The starting design was a 118-residue nanobody that sat across the β-strands and adjoining loops of its target, a bacterial peptidase family U32 C-terminal domain-containing protein.

Target: MIMADKKVGKVSHYYNHLGVAIIEVKSPFSVGDTLKFVKHGTGEELFQQAISSIQEEHKQLEKAAKGQSVGVKVDKIVHEGVEVYKI

Starting nanobody: QVQLVEYGGGSVQAGGYLRLSCVASGSSSPIVEMGWYRQAPGKERELVASIFLSGDTNYADSVKGRFTISRDNAKNTVYLQMNSLKPEDTAVYYCAALLFEGYLRRYWGQGTQVTVSS

Structure prediction before any mutation:
């Protein structure tokens, strides 16, 4: 069951040595939002994290928009396919 | 250095079709997104269609139902099937590829002209 939380994207790639998740954006989210990372297939919550930066190209963005791929610094490992919700 | 080469541009009558392709070479990392943008004279470059590494697609409203983007990840190639072409589709079409090289960086092709006459 999808709770009141809105799905904002999914992780397409993770750069372990940098702690950066590449998120394919399905619905907008902004710096300061808390995102919930959910294991693909099971729905298991992996962790939540307030987002302090969103990066595209050489730019720090205040907001990620639908249709973008953005880099987000995450504190824990996320695998390809992890689903991302805004809470 | 990533190089992008577009193919398939040309002139057609309104109602016609074209298929663009773009081959990316020189990438040592996965291309996380590929896409097509267009720029008509005197206008800003605008997104036409993009396709994520997952295969999910995004389209400009003006082309939905008429254009189809696809990619072949093994060949680092992206395609744009353009059906039901209109004069307002006339533009230079640019291929783009998004890579992560410590930050996300978008590479561009040289562009290919598409001209749709009424």
């Amino acid at each position: 069951m999808i709770m009141a939380d809105k799905k904002v994207g999914k992780v397409s790639h993770y750069y372990n040595h940098l702690g950066v998740a590449i998120i394919e954006v399905k619905s907008p989210f902004s710096v300061g939002d808390t995102l919930k990372f959910v294991k693909h297939g099971t729905g298991e919550e992996l962790f939540q994290q307030a987002i302090s930066s969103i990066q595209e190209e050489h730019k720090q963005l205040e907001k990620a928009a639908k249709g973008q791929s953005v880099g987000v610094k995450v504190d824990k490992i996320v695998h390809e396919g992890v689903e991302v919700y805004k809470i | 250095q990533v190089q992008l080469v577009e193919y398939g541009g040309g002139s057609v009558q309104a109602g016609g079709y074209l298929r663009l392709s773009c081959v990316a070479s020189g990438s040592s990392s996965p291309i996380v997104e590929m896409g097509w943008y267009r720029q008509a004279p005197g206008k800003e470059r605008e997104l036409v269609a993009s396709i994520f590494l997952s295969g999910d697609t995004n389209y400009a409203d003006s082309v939905k139902g008429r254009f189809t983007i696809s990619r072949d990840n093994a060949k680092n190639t992206v395609y744009l099937q353009m059906n039901s072409l209109k004069p307002e589709d006339t533009a230079v079409y640019y291929c783009a590829a998004l890579l992560f090289e410590g930050y996300l960086r978008r590479y561009w092709g040289q562009g290919t002209q598409v001209t749709v006459s009424s």

Numbering runs sequentially along each chain, not by an antibody scheme. In CDR2, Phe52 lay against target Glu24, Gly67 and Gln68, Ser54 hydrogen-bonded to that glutamate, and Asp56 paired with target Lys10 and Lys26. Glu33 of CDR1 reached target Ser69. CDR3 placed Phe100 and Leu104 around target Ile22, with Tyr103 and Arg106 along the target's Gln55 to His58 stretch. All structures and effects came from comparing computer predictions, and none was measured.

The first mutant changed Leu104 to Tyr, and the calculation suggested poorer binding. The leucine had nestled against target Ile22, Glu56 and Val70, with a main-chain hydrogen bond to Glu57. The mutant could not be placed reliably, perhaps because a phenol ring did not fit there.

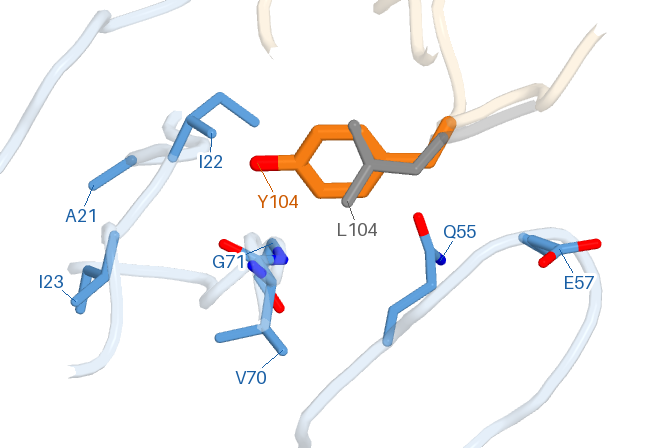
Leu104 to Tyr, overlaid on the earlier pose, with the old side chain gray, the new one orange and target residues including Ile22, Glu57 and Val70 blue. Here and below, any dashes link polar atoms that lie close in one sampled model; a bond that most other predictions lack is treated as absent in the text.

Phe52 to Met, Leu104 to Ile and Arg106 to Gly together were a predicted regression from the current lead, still the starting design. No dependable arrangement emerged. Glycine could not replace the arginine's salt bridges to target Glu56 and Glu57, but two packing residues also changed, so the blame could not be assigned.

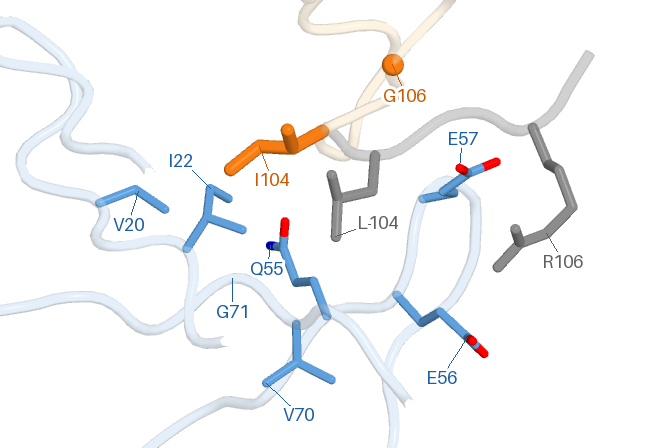
Leu104 to Ile and Arg106 to Gly, near target Ile22, Glu56 and Glu57.

The model said Leu104 to His weakened the interface, and it left the nanobody's position uncertain. A flat, polar imidazole was presumably a poor substitute for leucine against the aliphatic Ile22 and Val70 of the target.

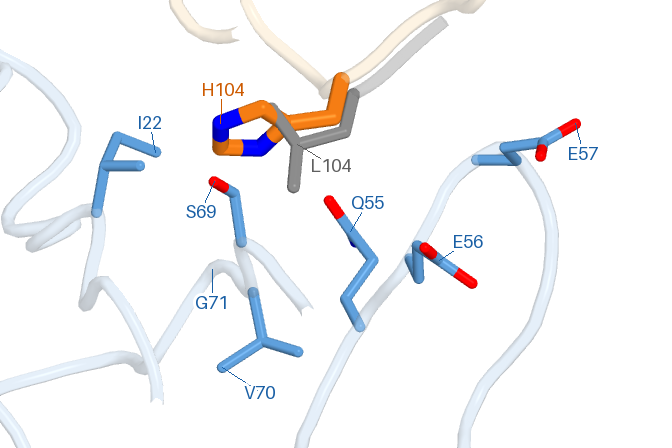
Leu104 to His, overlaid on the earlier pose beside target Ile22, Glu56 and Val70.

With Tyr103 changed to Phe, the mutant was expected to bind about as well as the current lead, and it was not kept. Tyrosine had rested on target Gln55 and His58, whereas phenylalanine retained only His58. The hydroxyl apparently added little in this background.

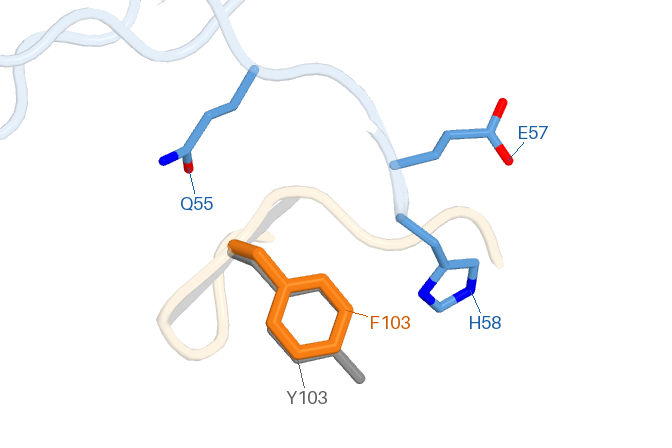
Tyr103 to Phe, with target Gln55, Glu57 and His58.

Leu98 to Ile, Phe100 to Pro and Tyr103 to Ile were evaluated together, and the predicted effect on binding was unfavorable. Leu98 had only grazed target Ser69, but Phe100 had covered target Tyr15, Leu18, Val20 and Ile22. Losing two rings, or constraining CDR3 with proline, might explain why no clear docking resulted.

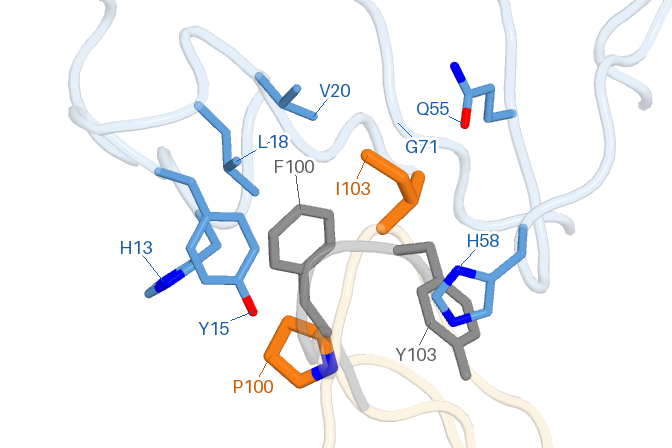
Tyr103 to Ile and Phe100 to Pro, near target Tyr15, Val20 and His58.

The calculation for Asp56 to His with Leu104 to Phe pointed to poorer binding and gave no trustworthy complex. The pair removed the carboxylate that bridged target Lys10 and Lys26 and again put a ring in place of the leucine. Either could have been responsible.

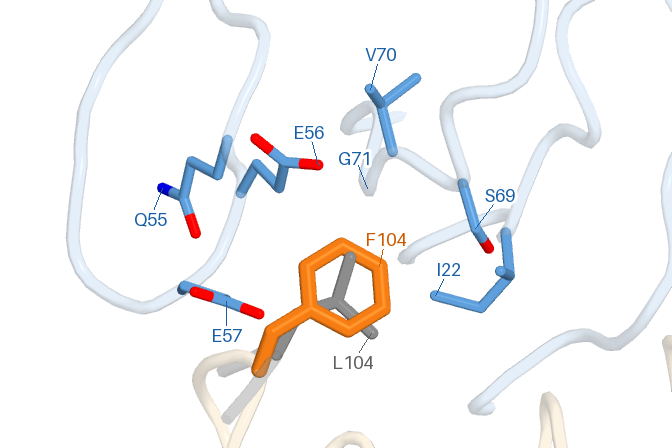
Leu104 to Phe, beside target Ile22, Glu56 and Val70.

Phe52 to His, on its own, was a computed step back from the current lead. The binding mode became ill defined, suggesting that the target surface at Glu24, Gly67 and Gln68 preferred a larger, less polar ring.

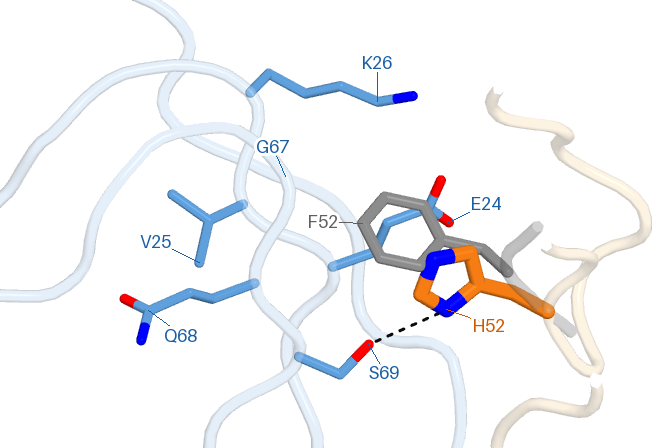
Phe52 to His, with target Glu24, Gly67 and Gln68.

According to the model, Glu33 to Gln strengthened the interface, and this mutant became the current lead. The glutamine kept the hydrogen bond to target Ser69 and added bonds to the backbone of target Gly67 and Ser69. An amide can donate to main-chain carbonyls where a carboxylate cannot, which probably accounted for the gain.

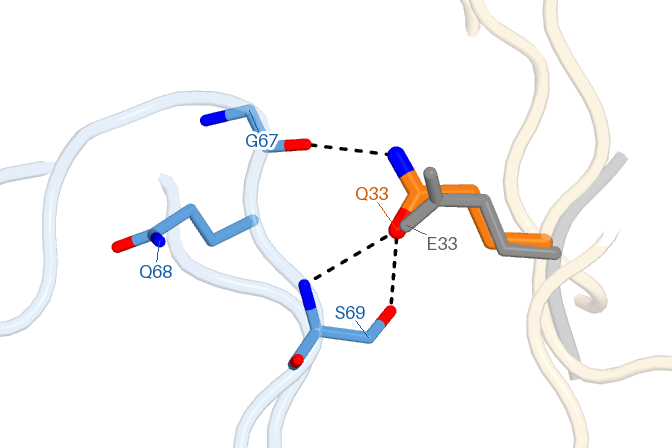
Glu33 to Gln, with target Gly67, Gln68 and Ser69.

Given Asn58 to Ser, Leu98 to Gln and Phe100 to Glu, the next mutant was expected to outdo the current lead in binding, and all three were carried forward. Gln98 still lay against target Ser69, but now also touched target Gln68 and hydrogen-bonded to Glu56 and the Ser69 backbone. Glu100 traded broad hydrophobic contact for a hydrogen bond to target Tyr15, while Ser58 largely let go of target Gly67.

The surroundings shifted too. Leu47, Ser50 and Thr57 picked up target Lys66, Gly67 and Lys26 respectively, Gln33 lost its bonds to target Ser69, and Leu104 lost its main-chain bond to target Glu57. No single mutation could be credited from this comparison.

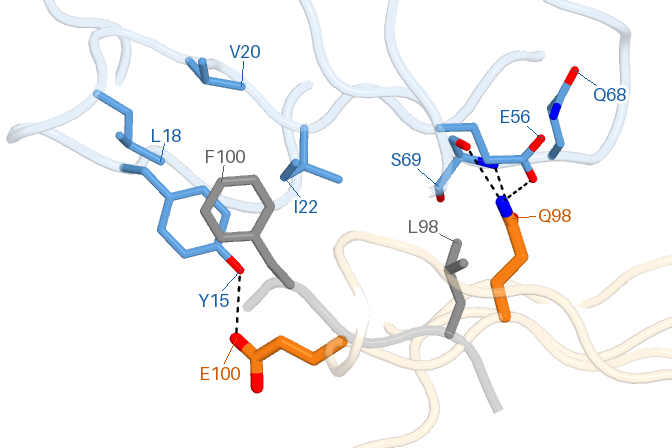
Leu98 to Gln and Phe100 to Glu, near target Tyr15, Glu56 and Ser69.

Met34 to Arg was assessed next, and the prediction was favorable, making it the current lead. Neither side chain made persistent contact with the target, so the contacts offered no direct explanation. Elsewhere, Asp61 gained a salt bridge to target Lys66, and Asp56 and Glu100 settled against target Lys26 and Tyr15, while the recent Leu47 and Thr57 contacts disappeared.

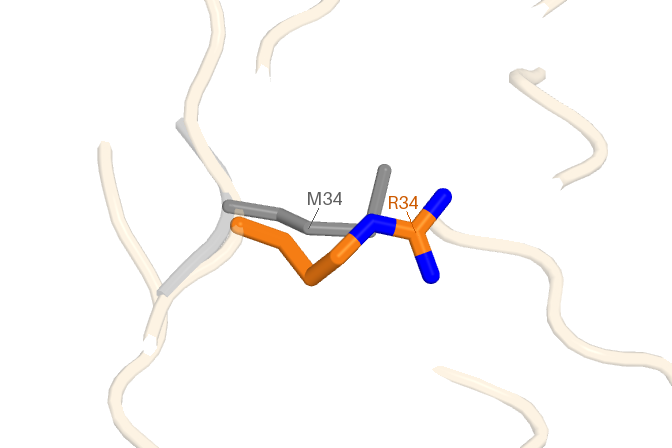
Met34 to Arg, with no target residue close enough to be drawn.

Modelling Gln98 to Leu with Arg105 to Lys suggested far poorer binding, with no settled orientation. Leucine could not make the glutamine's hydrogen bonds, although earlier leads had managed with it. The loss of the arginine, which had leaned on target Glu57, may also have mattered.

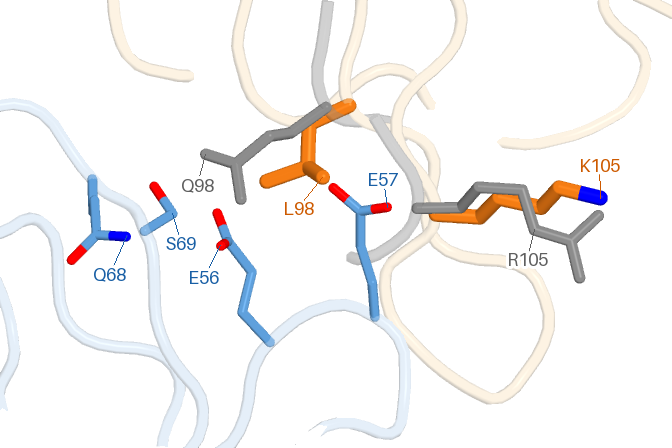
Gln98 to Leu and Arg105 to Lys, near target Glu56, Glu57 and Ser69.

Gly102 to Arg with Leu104 to Ser was a large predicted regression from the current lead, and the complex could not be defined. Serine offered little to cover target Ile22 and Val70, and arginine added bulk where glycine had just brushed target Glu57 and His58. The two effects could not be separated.

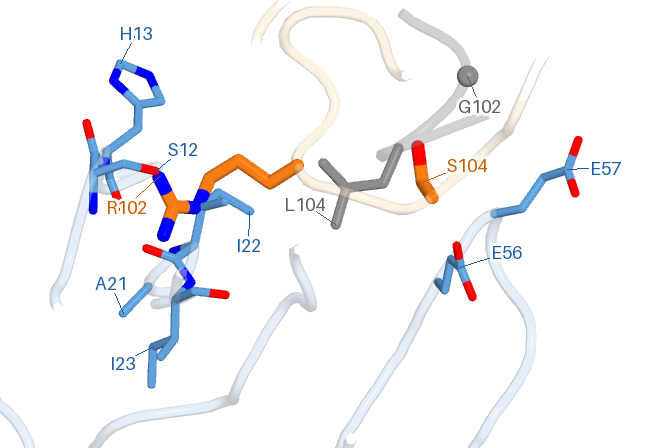
Leu104 to Ser and Gly102 to Arg, overlaid on the earlier pose near target Ile22, Glu56 and Glu57.

In the model, Gln98 to Ile alone greatly weakened the interface, leaving no credible placement. This isolated position 98 and suggested that the lead had come to depend on the amide's hydrogen bonds to target Glu56 and the Ser69 backbone.

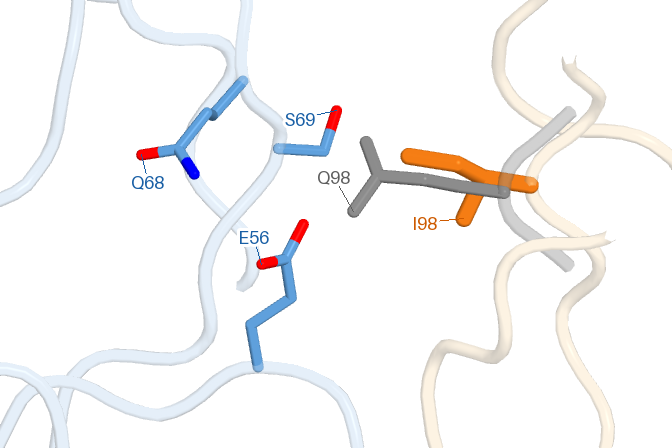
Gln98 to Ile, with target Glu56, Gln68 and Ser69.

Carrying Val32 to Tyr and Arg106 to Gln, the next mutant was expected to bind far better than the current lead, and it took its place. Valine had scarcely reached target Ser69, whereas tyrosine lay on target His13 and Ile22 and hydrogen-bonded to Tyr15, taking up part of the surface Phe100 had once covered. Gln106 gave up the salt bridge to target Glu56 but kept a hydrogen bond to target Gln68, which framework Tyr37 now bonded to as well. The new aromatic contact was an attractive explanation, but neither mutation was tried alone.

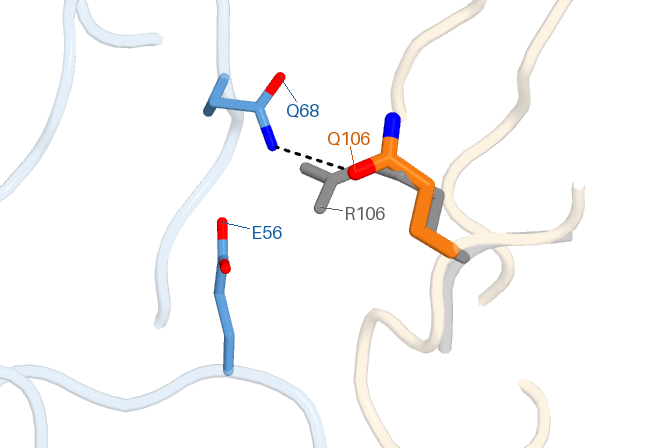
Arg106 to Gln, with target Glu56 and Gln68.

When Ser54 to His was evaluated, the computed verdict on binding was strongly unfavorable. Serine had held target Glu24 through both its backbone and its hydroxyl, while histidine merely skimmed target Glu24 and Glu80. Leu53 also lost its backbone bond to target Glu24, and Asp56 its packing against target Lys26, as though the larger side chain had pushed CDR2 away.

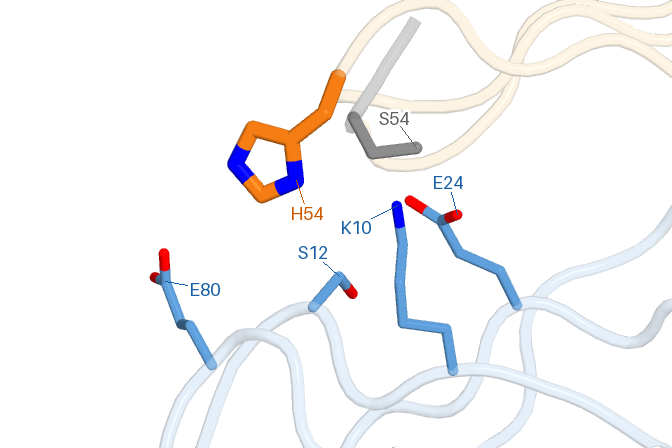
Ser54 to His, with target Lys10, Ser12, Glu24 and Glu80.

Predictions for Phe52 to Leu, Leu53 to Gly and Ser54 to Arg indicated far poorer binding and produced no convincing fit. The combination removed both the ring and the hydroxyl that had met target Glu24, and glycine may have loosened the backbone between them.

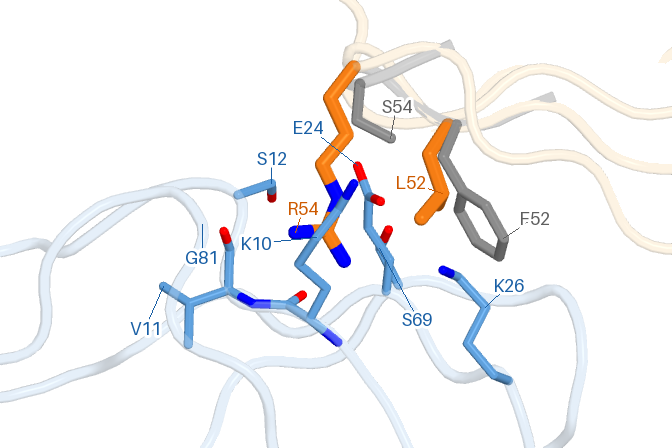
Phe52 to Leu and Ser54 to Arg, overlaid on the earlier pose near target Lys10, Glu24 and Lys26.

The best design overall carried Val32 to Tyr, Glu33 to Gln, Met34 to Arg, Asn58 to Ser, Leu98 to Gln, Phe100 to Glu and Arg106 to Gln. It was predicted to bind far better than the starting design, with a confidently modelled interface.

Final nanobody: QVQLVEYGGGSVQAGGYLRLSCVASGSSSPIYQRGWYRQAPGKERELVASIFLSGDTSYADSVKGRFTISRDNAKNTVYLQMNSLKPEDTAVYYCAAQLEEGYLRQYWGQGTQVTVSS

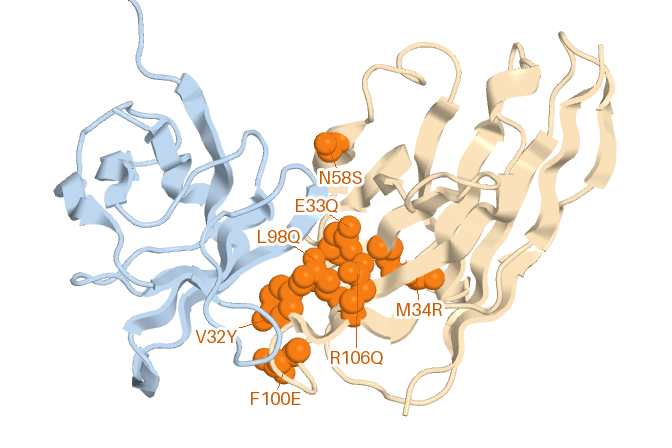
The final complex, with the target pale blue, the nanobody pale orange and side chains that differ from the start as orange spheres.

For this target, the predictions favored a few well-fitted hydrophobic contacts surrounded by hydrogen bonds. In CDR2, that meant a phenyl ring at 52 and a small hydroxyl side chain at 54 against target Glu24. The acid at 56 remained paired with target Lys10 and Lys26, though it was never changed alone. They also favored leucine at 104 against target Ile22 and Val70, and glutamines at 33 and 98 to bond with the target backbone at Gly67 and Ser69. Tyr32 and Glu100 around target Tyr15, and Gln106 at target Gln68, were supported only in combination, while Arg34 seemed to help indirectly. Position 103 accepted either tyrosine or phenylalanine in the starting design. The changes to avoid, by these predictions, were rings at 104, histidine at 52 or 54, and a hydrophobic residue at 98 once the glutamine's hydrogen bonds had formed.